# Recognition of a TusA family protein by an antibody Fv

The target was a sulfurtransferase TusA family protein.

Target sequence: MSDTRLEADVTVNAIGSSCPGPMMDLVGKAKDVDPGTVIRLQSSNEETEPDVSEWASESGNELVDVVDRGDHWDLYVRIDD

Starting Fv, with heavy (HC) and light (LC) chains each numbered sequentially: VH: QVQLQESGPGLVKPSETLSLTCTVSGFSVSDYNWHWVRQAPGKGLEWLGVIQQDGETTYNTPFTSRLTISVDTSKNQFSLKLSSVTAADTAVYYCARSEPMVFDHWGQGTLVTVSS VL: EIVLTQSPDFQSVTPKEKVTITCRASQSVLSFLHWYQQKPDQSPKLLIKHASTLESGIPSRFSGSGSGTDFTLTINSLEAEDAATYYCQQAFRLPYTFGQGTKLEIK

Co-folded model of the target and the binder:
């Protein structure tokens, strides 16, 4: 069922993409949005969560929630300044 | 010129389904996230749920089994259905747009009374 | 569930006075807290977003401050038209929650 804890401002669909596709799409979108924006990154690659977590920590952004949808994960990322 | 307007029956019998529609003008319903908030007479605001741009819905915990929020893009509307109502569901119902997370546009509200 | 507790519940005030309303969250919401004004028989109106950012068109006598768990809405010189109920709302996570409201009346 829906377990999301955030509203998403924008969705980045990277389902079916292999590494580094989901990360490249996320980073690209993050550069285009205002601080405070919540990006929902959709990925079917199980490596995406640890990659996003590391990137968020290093860039000052936040991986706030990861929701398993069965056939993909929704990763909710809040963009800080 | 953004407007949100609630419509639907003002009186609903107990055990029936409360059904409301919010008509959106000035924006496409497909471009934002949409919320329902209610306020029982003399009480505070209670968030009911959201439907997001991609169709994902999240409902407040007490309503997960009774509440459905949906979008009709052809009419630029979104709607609320609340099943199995009781007198406790008597309230003014507001539709609202989020930017997201911030309710910057609200409908005027519509009173729904649950009574025999 | 993040509970927001406002203080006071009610205040009768004289025009031109400074009014302070507080909102305390049961856990940190960072700066994702917003303030709304609701006049009788009207829908809520956004006043302050993200704790301290004044919404366009709102008079400068309104201001907001705080972060984490403790937030304050201030009206520096109350006007008669400010008689209303004020709500804080957290947007840190769903389900969103509102404070119980603070009603201001004019003496």
């Amino acid at each position: 069922m829906s377990d999301t804890r955030l509203e998403a401002d924008v969705t980045v669909n990277a389902i079916g993409s292999s590494c580094p596709g989901p990360m490249m799409d996320l980073v690209g979108k993050a550069k285009d949005v205002d601080p405070g924006t919540v990006i929902r990154l959709q990925s079917s690659n199980e490596e995406t969560e640890p990659d996003v977590s590391e990137w968020a920590s290093e860039s000052g952004n936040e991986l706030v929630d990861v929701v398993d949808r069965g056939d993909h994960w929704d990763l909710y990322v809040r963009i800080d300044d | 010129q953004v407007q949100l307007q609630e419509s639907g029956p003002g009186l609903v019998k107990p055990s029936e389904t409360l059904s409301l529609t919010c008509t959106v003008s000035g924006f496409s319903v497909s471009d934002y996230n949409w919320h329902w908030v209610r306020q029982a007479p003399g009480k505070g605001l209670e968030w009911l749920g959201v439907i997001q741009q991609d169709g994902e819905t999240t409902y407040n915990t007490p309503f997960t089994s009774r509440l459905t929020i949906s979008v009709d893009t052809s009419k630029n509307q979104f709607s609320l259905k609340l099943s199995s109502v009781t007198a406790a569901d008597t309230a003014v119902y507001y539709c609202a747009r989020s930017e997201p997370m911030v309710f910057d546009h609200w409908g005027q509200g519509t009173l729904v009374t649950v009574s025999s | 569930e993040i509970v927001l507790t406002q203080s006071p519940d009610f205040q009768s005030v004289t025009p031109k006075e400074k009014v302070t309303i507080t909102c305390r969250a049961s856990q940190s919401v960072l700066s994702f807290l917003h303030w709304y004004q609701q006049k009788p028989d009207q829908s809520p109106k956004l006043l302050i977003k993200h704790a301290s950012t004044l919404e366009s068109g709102i008079p400068s006598r309104f201001s907001g401050s705080g972060s984490g768990t403790d937030f304050t809405l201030t009206i520096n010189s109350l006007e008669a038209e400010d008689a209303a109920t004020y709500y804080c709302q957290q947007a840190f996570r769903l389900p969103y929650t509102f404070g119980q409201g603070t009603k201001l009346e004019i003496k």

Every structure and every effect on binding described here came from computation, not experiment.

## The pocket around target E7

The first mutant was HC T57->N/S98->R. The backbone of HC T57 had hydrogen-bonded to target S2, and HC S98 had bonded to target E7. Benchmarked against the starting design, the mutant ranked about equally for predicted binding and was not kept. HC N57 made no steady contact, while HC R98 formed salt bridges with target E7 and D9. The pose shifted, adding salt bridges from HC E56 to target R40 and from LC R93 to target D65. The cost of burying charges may have offset these gains.

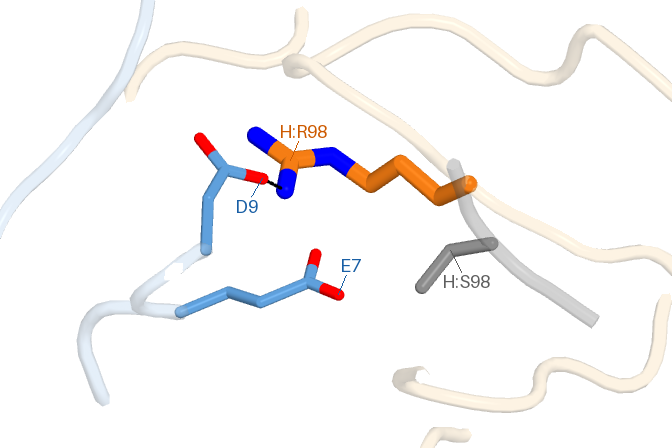
HC S98->R beside target E7 and D9, with the old side chain gray, the new one orange and target residues blue. Only one of the repeated predictions is pictured each time, with dashes for its possible hydrogen bonds; the text follows the consensus of the predictions, so the two can differ.

HC V50->K/LC L94->W/LC Y96->R came next. HC V50 had grazed target E7, and LC Y96 had packed against it and hydrogen-bonded to it. LC L94 had rested on target R5 and L6, with a main-chain bond to R5. Given these changes, the model expected diminished binding. It could not place the mutant reliably, but crowding and extra positive charge near target R5 were plausible causes.

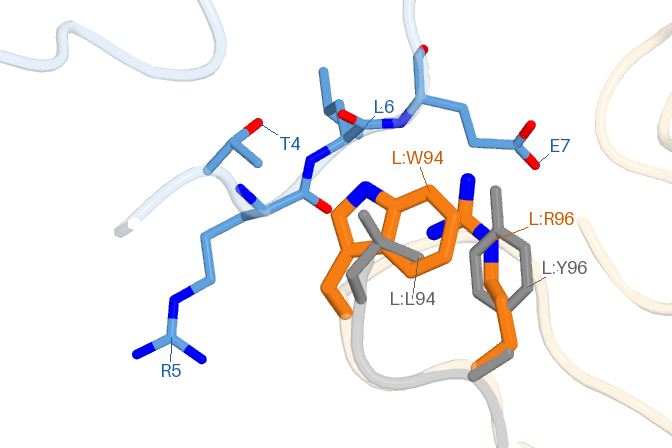
LC L94->W/Y96->R overlaid on the earlier pose, with target T4, R5, L6 and E7.

HC T58->V/LC L94->Y/LC Y96->R altered the same light-chain contacts, along with a threonine that had brushed target S2 and T4. Predicted binding afterward was weaker, and no dependable pose emerged. Both this mutant and the previous one had lost LC L94 and Y96, suggesting that at least one mattered and that an arginine near target E7 was no automatic gain.

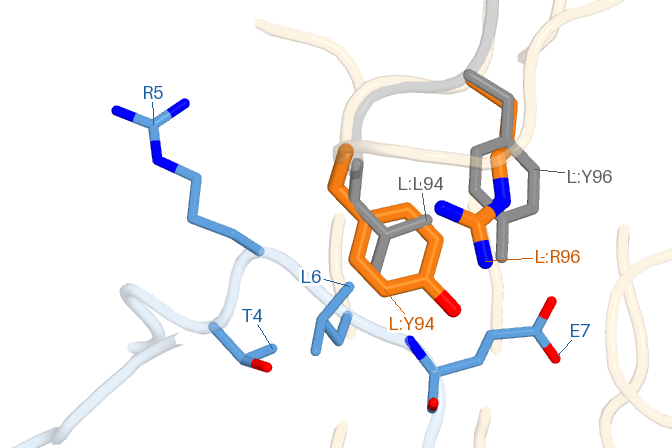
LC L94->Y/Y96->R superimposed on the earlier pose, with target T4, R5, L6 and E7.

In HC N33->S/LC Y96->F, both original residues had hydrogen-bonded to target E7, and the asparagine also to the backbone of target A8. The predicted effect on binding was a probable impairment. The pose was uncertain, but serine's shorter reach and phenylalanine's missing hydroxyl could have left the target carboxylate short of partners.

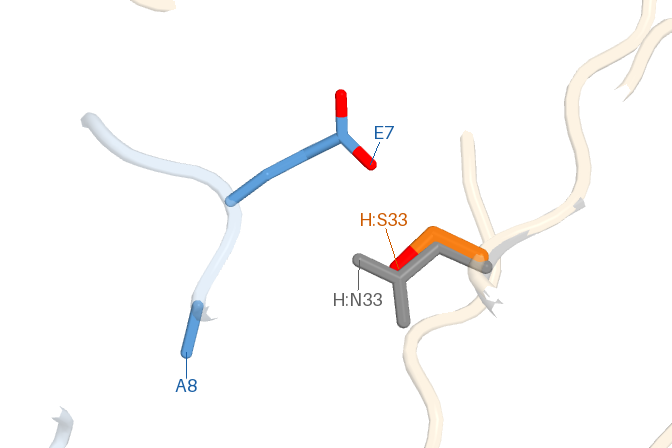
HC N33->S placed on the earlier pose, beside target E7 and A8.

## The light-chain edge

LC L30->Y/F92->S replaced a leucine with no lasting contact and a phenylalanine that had lightly touched target L6 and R78. Relative to the running best, still the starting design, the pair was predicted to be detrimental to binding. The mutant had no reliable pose, and the sparse original contacts did not explain the loss.

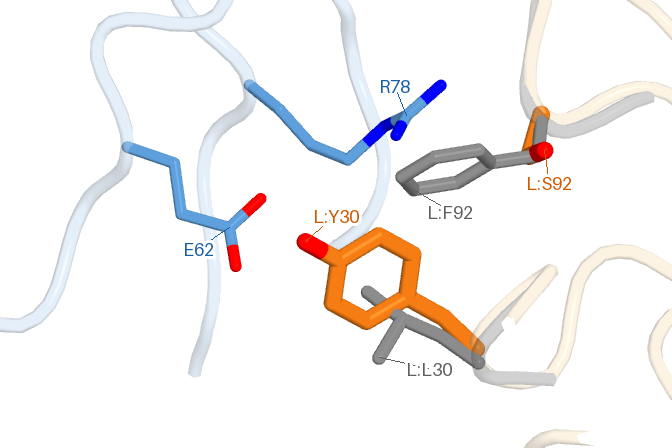
LC L30->Y/F92->S overlaid on the earlier pose, with target E62 and R78.

LC R93->M replaced an arginine that had sat close to the like charge of target R5. For this mutant, predicted binding improved, and it became the running best. The methionine packed against target R5, so the gain probably came from exchanging repulsion for nonpolar contact in this pose.

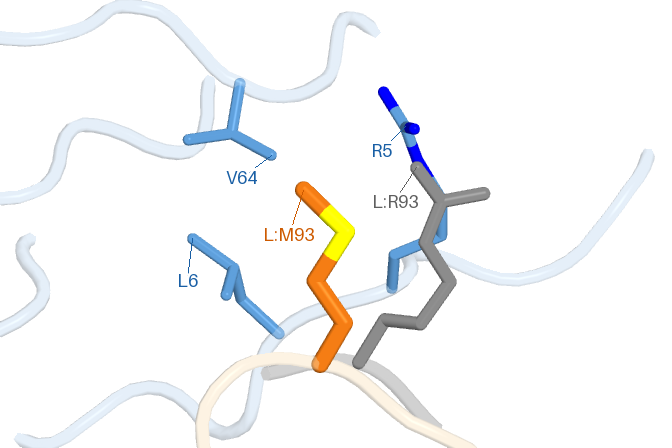
LC R93->M with target R5, L6 and V64.

## The heavy-chain loops facing target R40 and D34

HC Q52->E changed a glutamine that had lain against target E7 and hydrogen-bonded to target R40 and the backbone of L6 and A8. Benchmarked against the running best, the mutant ranked far lower for predicted binding and could not be placed with confidence. In this background, losing the amide's donor group and putting an acid beside target E7 may have been costly.

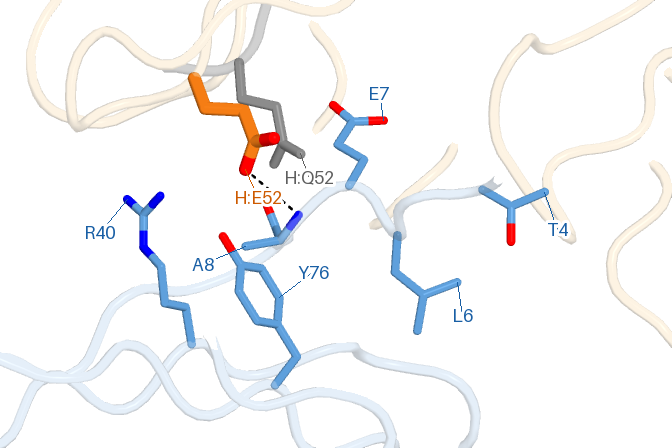
HC Q52->E with target L6, E7, A8 and R40.

HC P100->R replaced a CDR-H3 proline that had leaned on target D9. Given this change, the model expected essentially unaltered binding, and the proline stayed. The arginine's backbone bonded to target D9, while its side chain formed a salt bridge with target D34 and a hydrogen bond to the P35 backbone. These contacts may only have repaid the cost of ordering a flexible, well-hydrated residue.

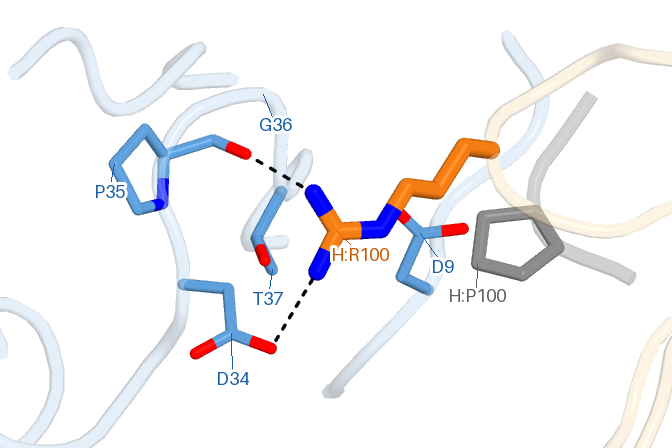
HC P100->R with target D9, D34, P35, G36 and T37.

HC Q52->E/HC P100->Y/LC M93->R revisited the glutamine beside target E7 and R40, the proline on target D9 and the methionine on target R5. Predicted binding afterward was far stronger, and all three changes entered the running best. In a shifted pose, HC E52 formed salt bridges with target R5 and R40. HC Y100 bonded to target D9 through its backbone, hydrogen-bonded to D34 and lay across D34, G36 and T37. LC R93 now paired with target D65, and HC Q53 gained a bond to the target D9 backbone.

Taken singly, HC E52 and LC R93 had each fared worse than the residue they here replaced. The new pose apparently gave both an oppositely charged partner. The tyrosine may have encouraged that shift, but it was never tested alone, so the credit belonged to the combination.

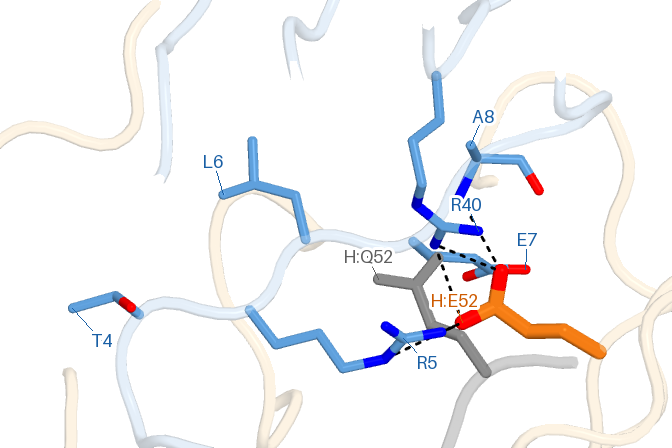
HC Q52->E with target R5, E7, A8 and R40.

HC E56->H removed a CDR-H2 glutamate that had packed against target R5 and formed a salt bridge with it. The predicted effect was a probable wash, and the change was not kept. Histidine preserved the packing and hydrogen-bonded to target R5, although HC D54 lost its salt bridge to target R40. A neutral polar partner seemed sufficient here.

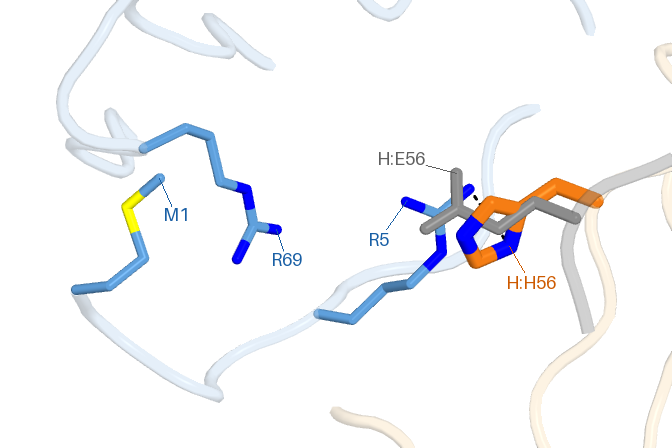
HC E56->H with target M1, R5 and R69.

## Target E7 and the surrounding rim

HC N33->R/HC Y100->L/LC F32->V spanned the interface. The asparagine had held target E7 and A8, the tyrosine had covered D34, G36 and T37, and the phenylalanine had rested on V64 and R78. Relative to the running best, the set was predicted to be highly detrimental, and no trustworthy pose resulted. Arginine may have overfilled the pocket around target E7, though either lost ring could have contributed.

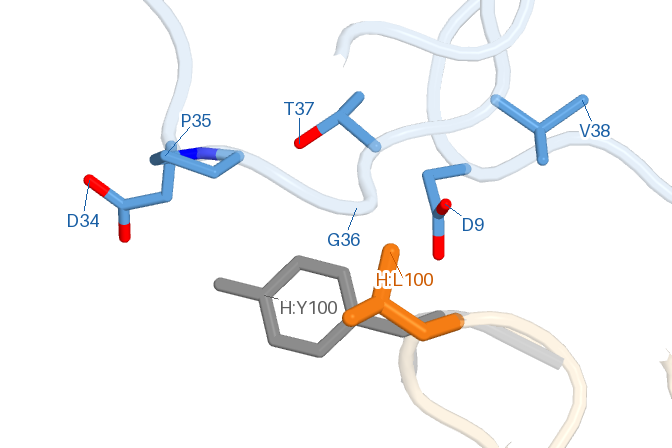
HC Y100->L superimposed on the earlier pose, with target D9 and D34 through V38.

HC T58->D/S98->D replaced hydrogen-bond partners of target R5 and E7, respectively. For this mutant, modelled binding deteriorated sharply, and the pose was unresolved. Repulsion between HC D98 and target E7 was the likeliest cause, although the two changes were not separated.

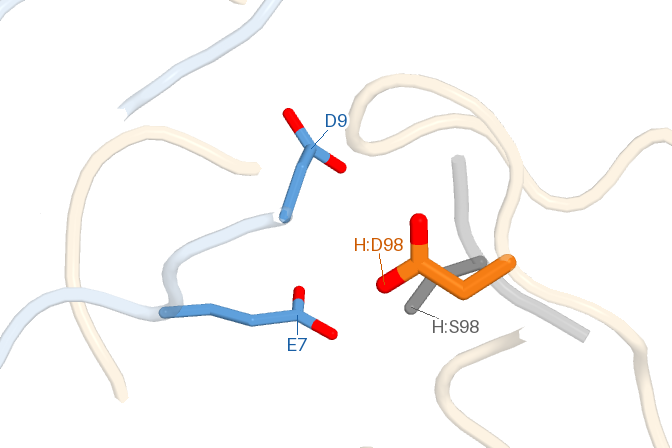
HC S98->D with target E7 and D9.

In HC D54->N/HC S98->I/LC Y96->L, the aspartate had formed a salt bridge with target R40, and the serine and tyrosine had hydrogen-bonded to target E7. Benchmarked against the running best, the mutant ranked far lower for predicted binding. HC N54 only skimmed target T11 and R40, HC I98 pressed against E7 without bonding, and LC L96 scarcely reached it. Because the HC D54 salt bridge had been lost harmlessly before, the likelier problem was a carboxylate left beside hydrocarbon instead of hydroxyls.

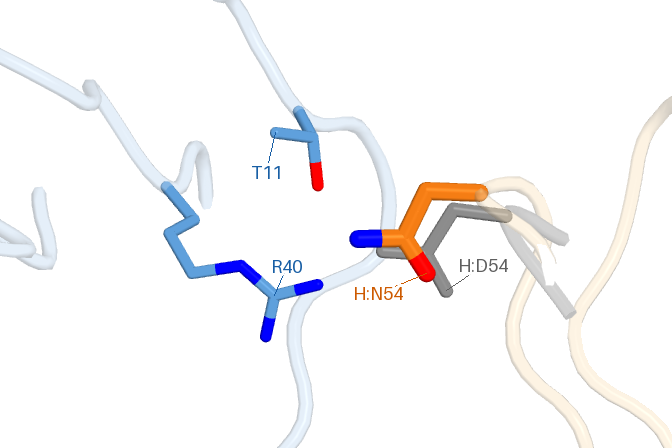
HC D54->N with target T11 and R40.

HC N33->S/LC F32->L shortened the asparagine bonded to target E7 and A8 and removed the ring lying on target V64 and R78. Given these changes, the model expected greatly diminished binding and offered no firm pose. Every mutant lacking HC N33 had lost ground, which suggested a need for its amide, though it was never changed alone.

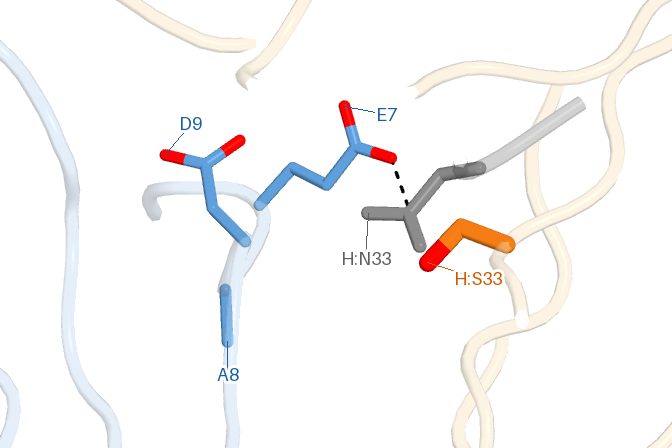
HC N33->S with target E7, A8 and D9.

## CDR-H3 and its neighbors

HC Y100->F/LC L94->I/LC Y96->N altered the tyrosines bonded to target D34 and E7, and the leucine on target R5. Predicted binding afterward was far weaker, with no well-defined pose. Loss of the bond to target E7 was again a plausible cause, and isoleucine's branching might also have disturbed the main-chain bond to target R5.

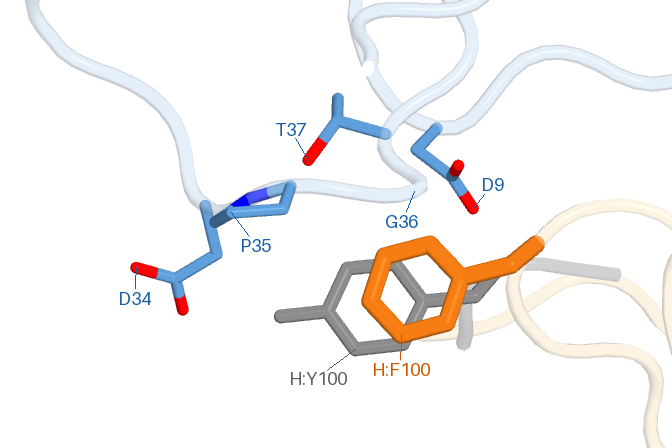
HC Y100->F overlaid on the earlier pose, with target D9 and D34 through T37.

HC V50->L/Y100->M enlarged a valine at the fringe of target E7 and replaced the tyrosine covering target D34, G36 and T37. The predicted result was a probable wash, so the running best stood. HC L50 remained peripheral, while HC M100 kept the backbone bond to target D9 and the packing on G36. Contacts from HC E52 to target A8, HC D54 to target R40 and LC F32 to target V64 lapsed. The tyrosine's ring and hydroxyl thus seemed dispensable, at least alongside HC L50.

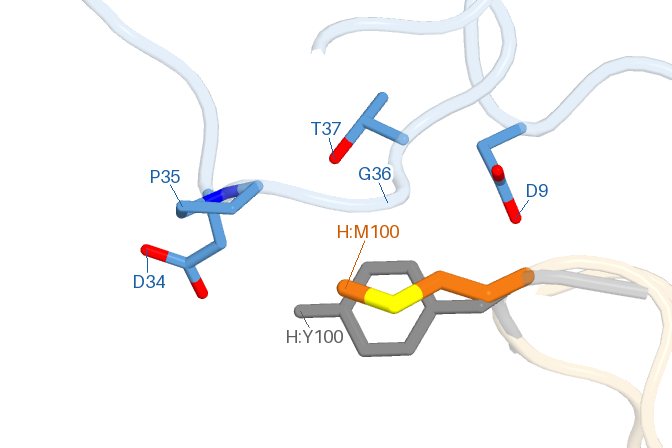
HC Y100->M with target D9, D34, P35, G36 and T37.

HC S98->T/M101->L changed the serine bonded to target E7 and a methionine that had lain against target E7, A8, D9 and V38. Relative to the running best, the pair was predicted to be beneficial for binding, and both changes were kept. Threonine preserved the hydrogen bond, and leucine packed against target E7, A8 and V38. With no contact gained, the benefit may have come from less mobile side chains fitting the same space; neither change was tested alone.

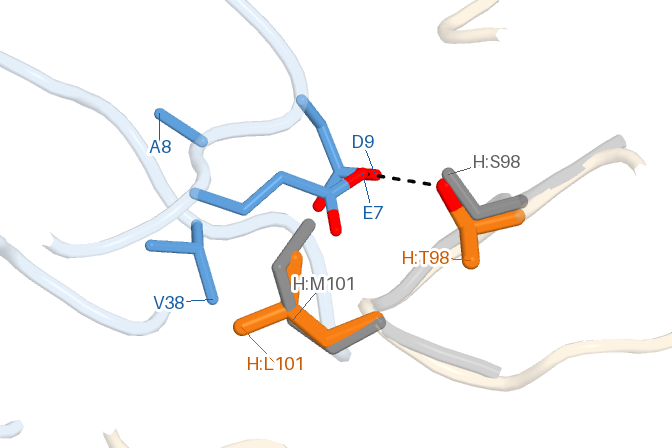
HC S98->T/M101->L with target E7, A8, D9 and V38.

## The interface as a whole

That mutant was the best overall and ranked far above the start for predicted binding. It carried HC Q52->E/S98->T/P100->Y/M101->L, with the light chain back at its original sequence.

Final Fv: VH: QVQLQESGPGLVKPSETLSLTCTVSGFSVSDYNWHWVRQAPGKGLEWLGVIEQDGETTYNTPFTSRLTISVDTSKNQFSLKLSSVTAADTAVYYCARTEYLVFDHWGQGTLVTVSS VL: EIVLTQSPDFQSVTPKEKVTITCRASQSVLSFLHWYQQKPDQSPKLLIKHASTLESGIPSRFSGSGSGTDFTLTINSLEAEDAATYYCQQAFRLPYTFGQGTKLEIK

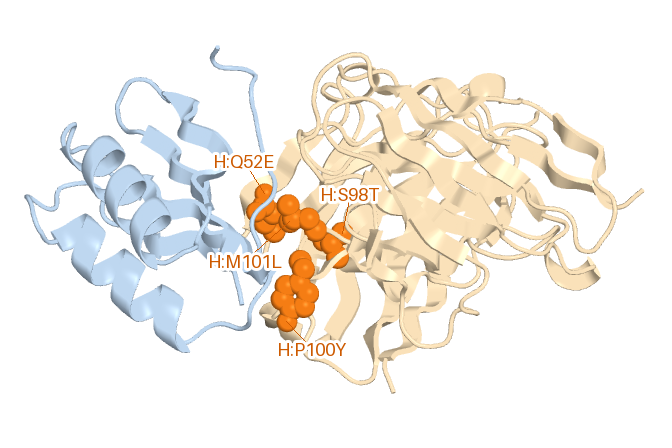
The final complex, with the target pale blue, the binder pale orange and side chains that differ from the start as orange spheres.

Above all, the predictions favored surrounding target E7 with hydrogen-bond donors: HC N33, HC H35, a small hydroxyl residue at HC 98, and LC Y96. Around that pocket they favored leucine at LC 94 along target R5 and L6, a hydrophobic residue at HC 101 against A8 and V38, and aromatic rings at LC 32 and 92 near V64. Tyrosine at HC 100 suited the surface around target G36, where methionine was also tolerated.

Charge preferences depended on the pose. HC E52 and LC R93 were favored in combination with a change at HC 100, when the glutamate could reach target R5 and R40 and the arginine could reach target D65. The salt bridges from HC D54 and E56 appeared optional. The predictions argued against mutants that stripped donors from target E7, put an acid at HC 98 or introduced HC E52 alone, and they did not reward extra salt bridges for their own sake.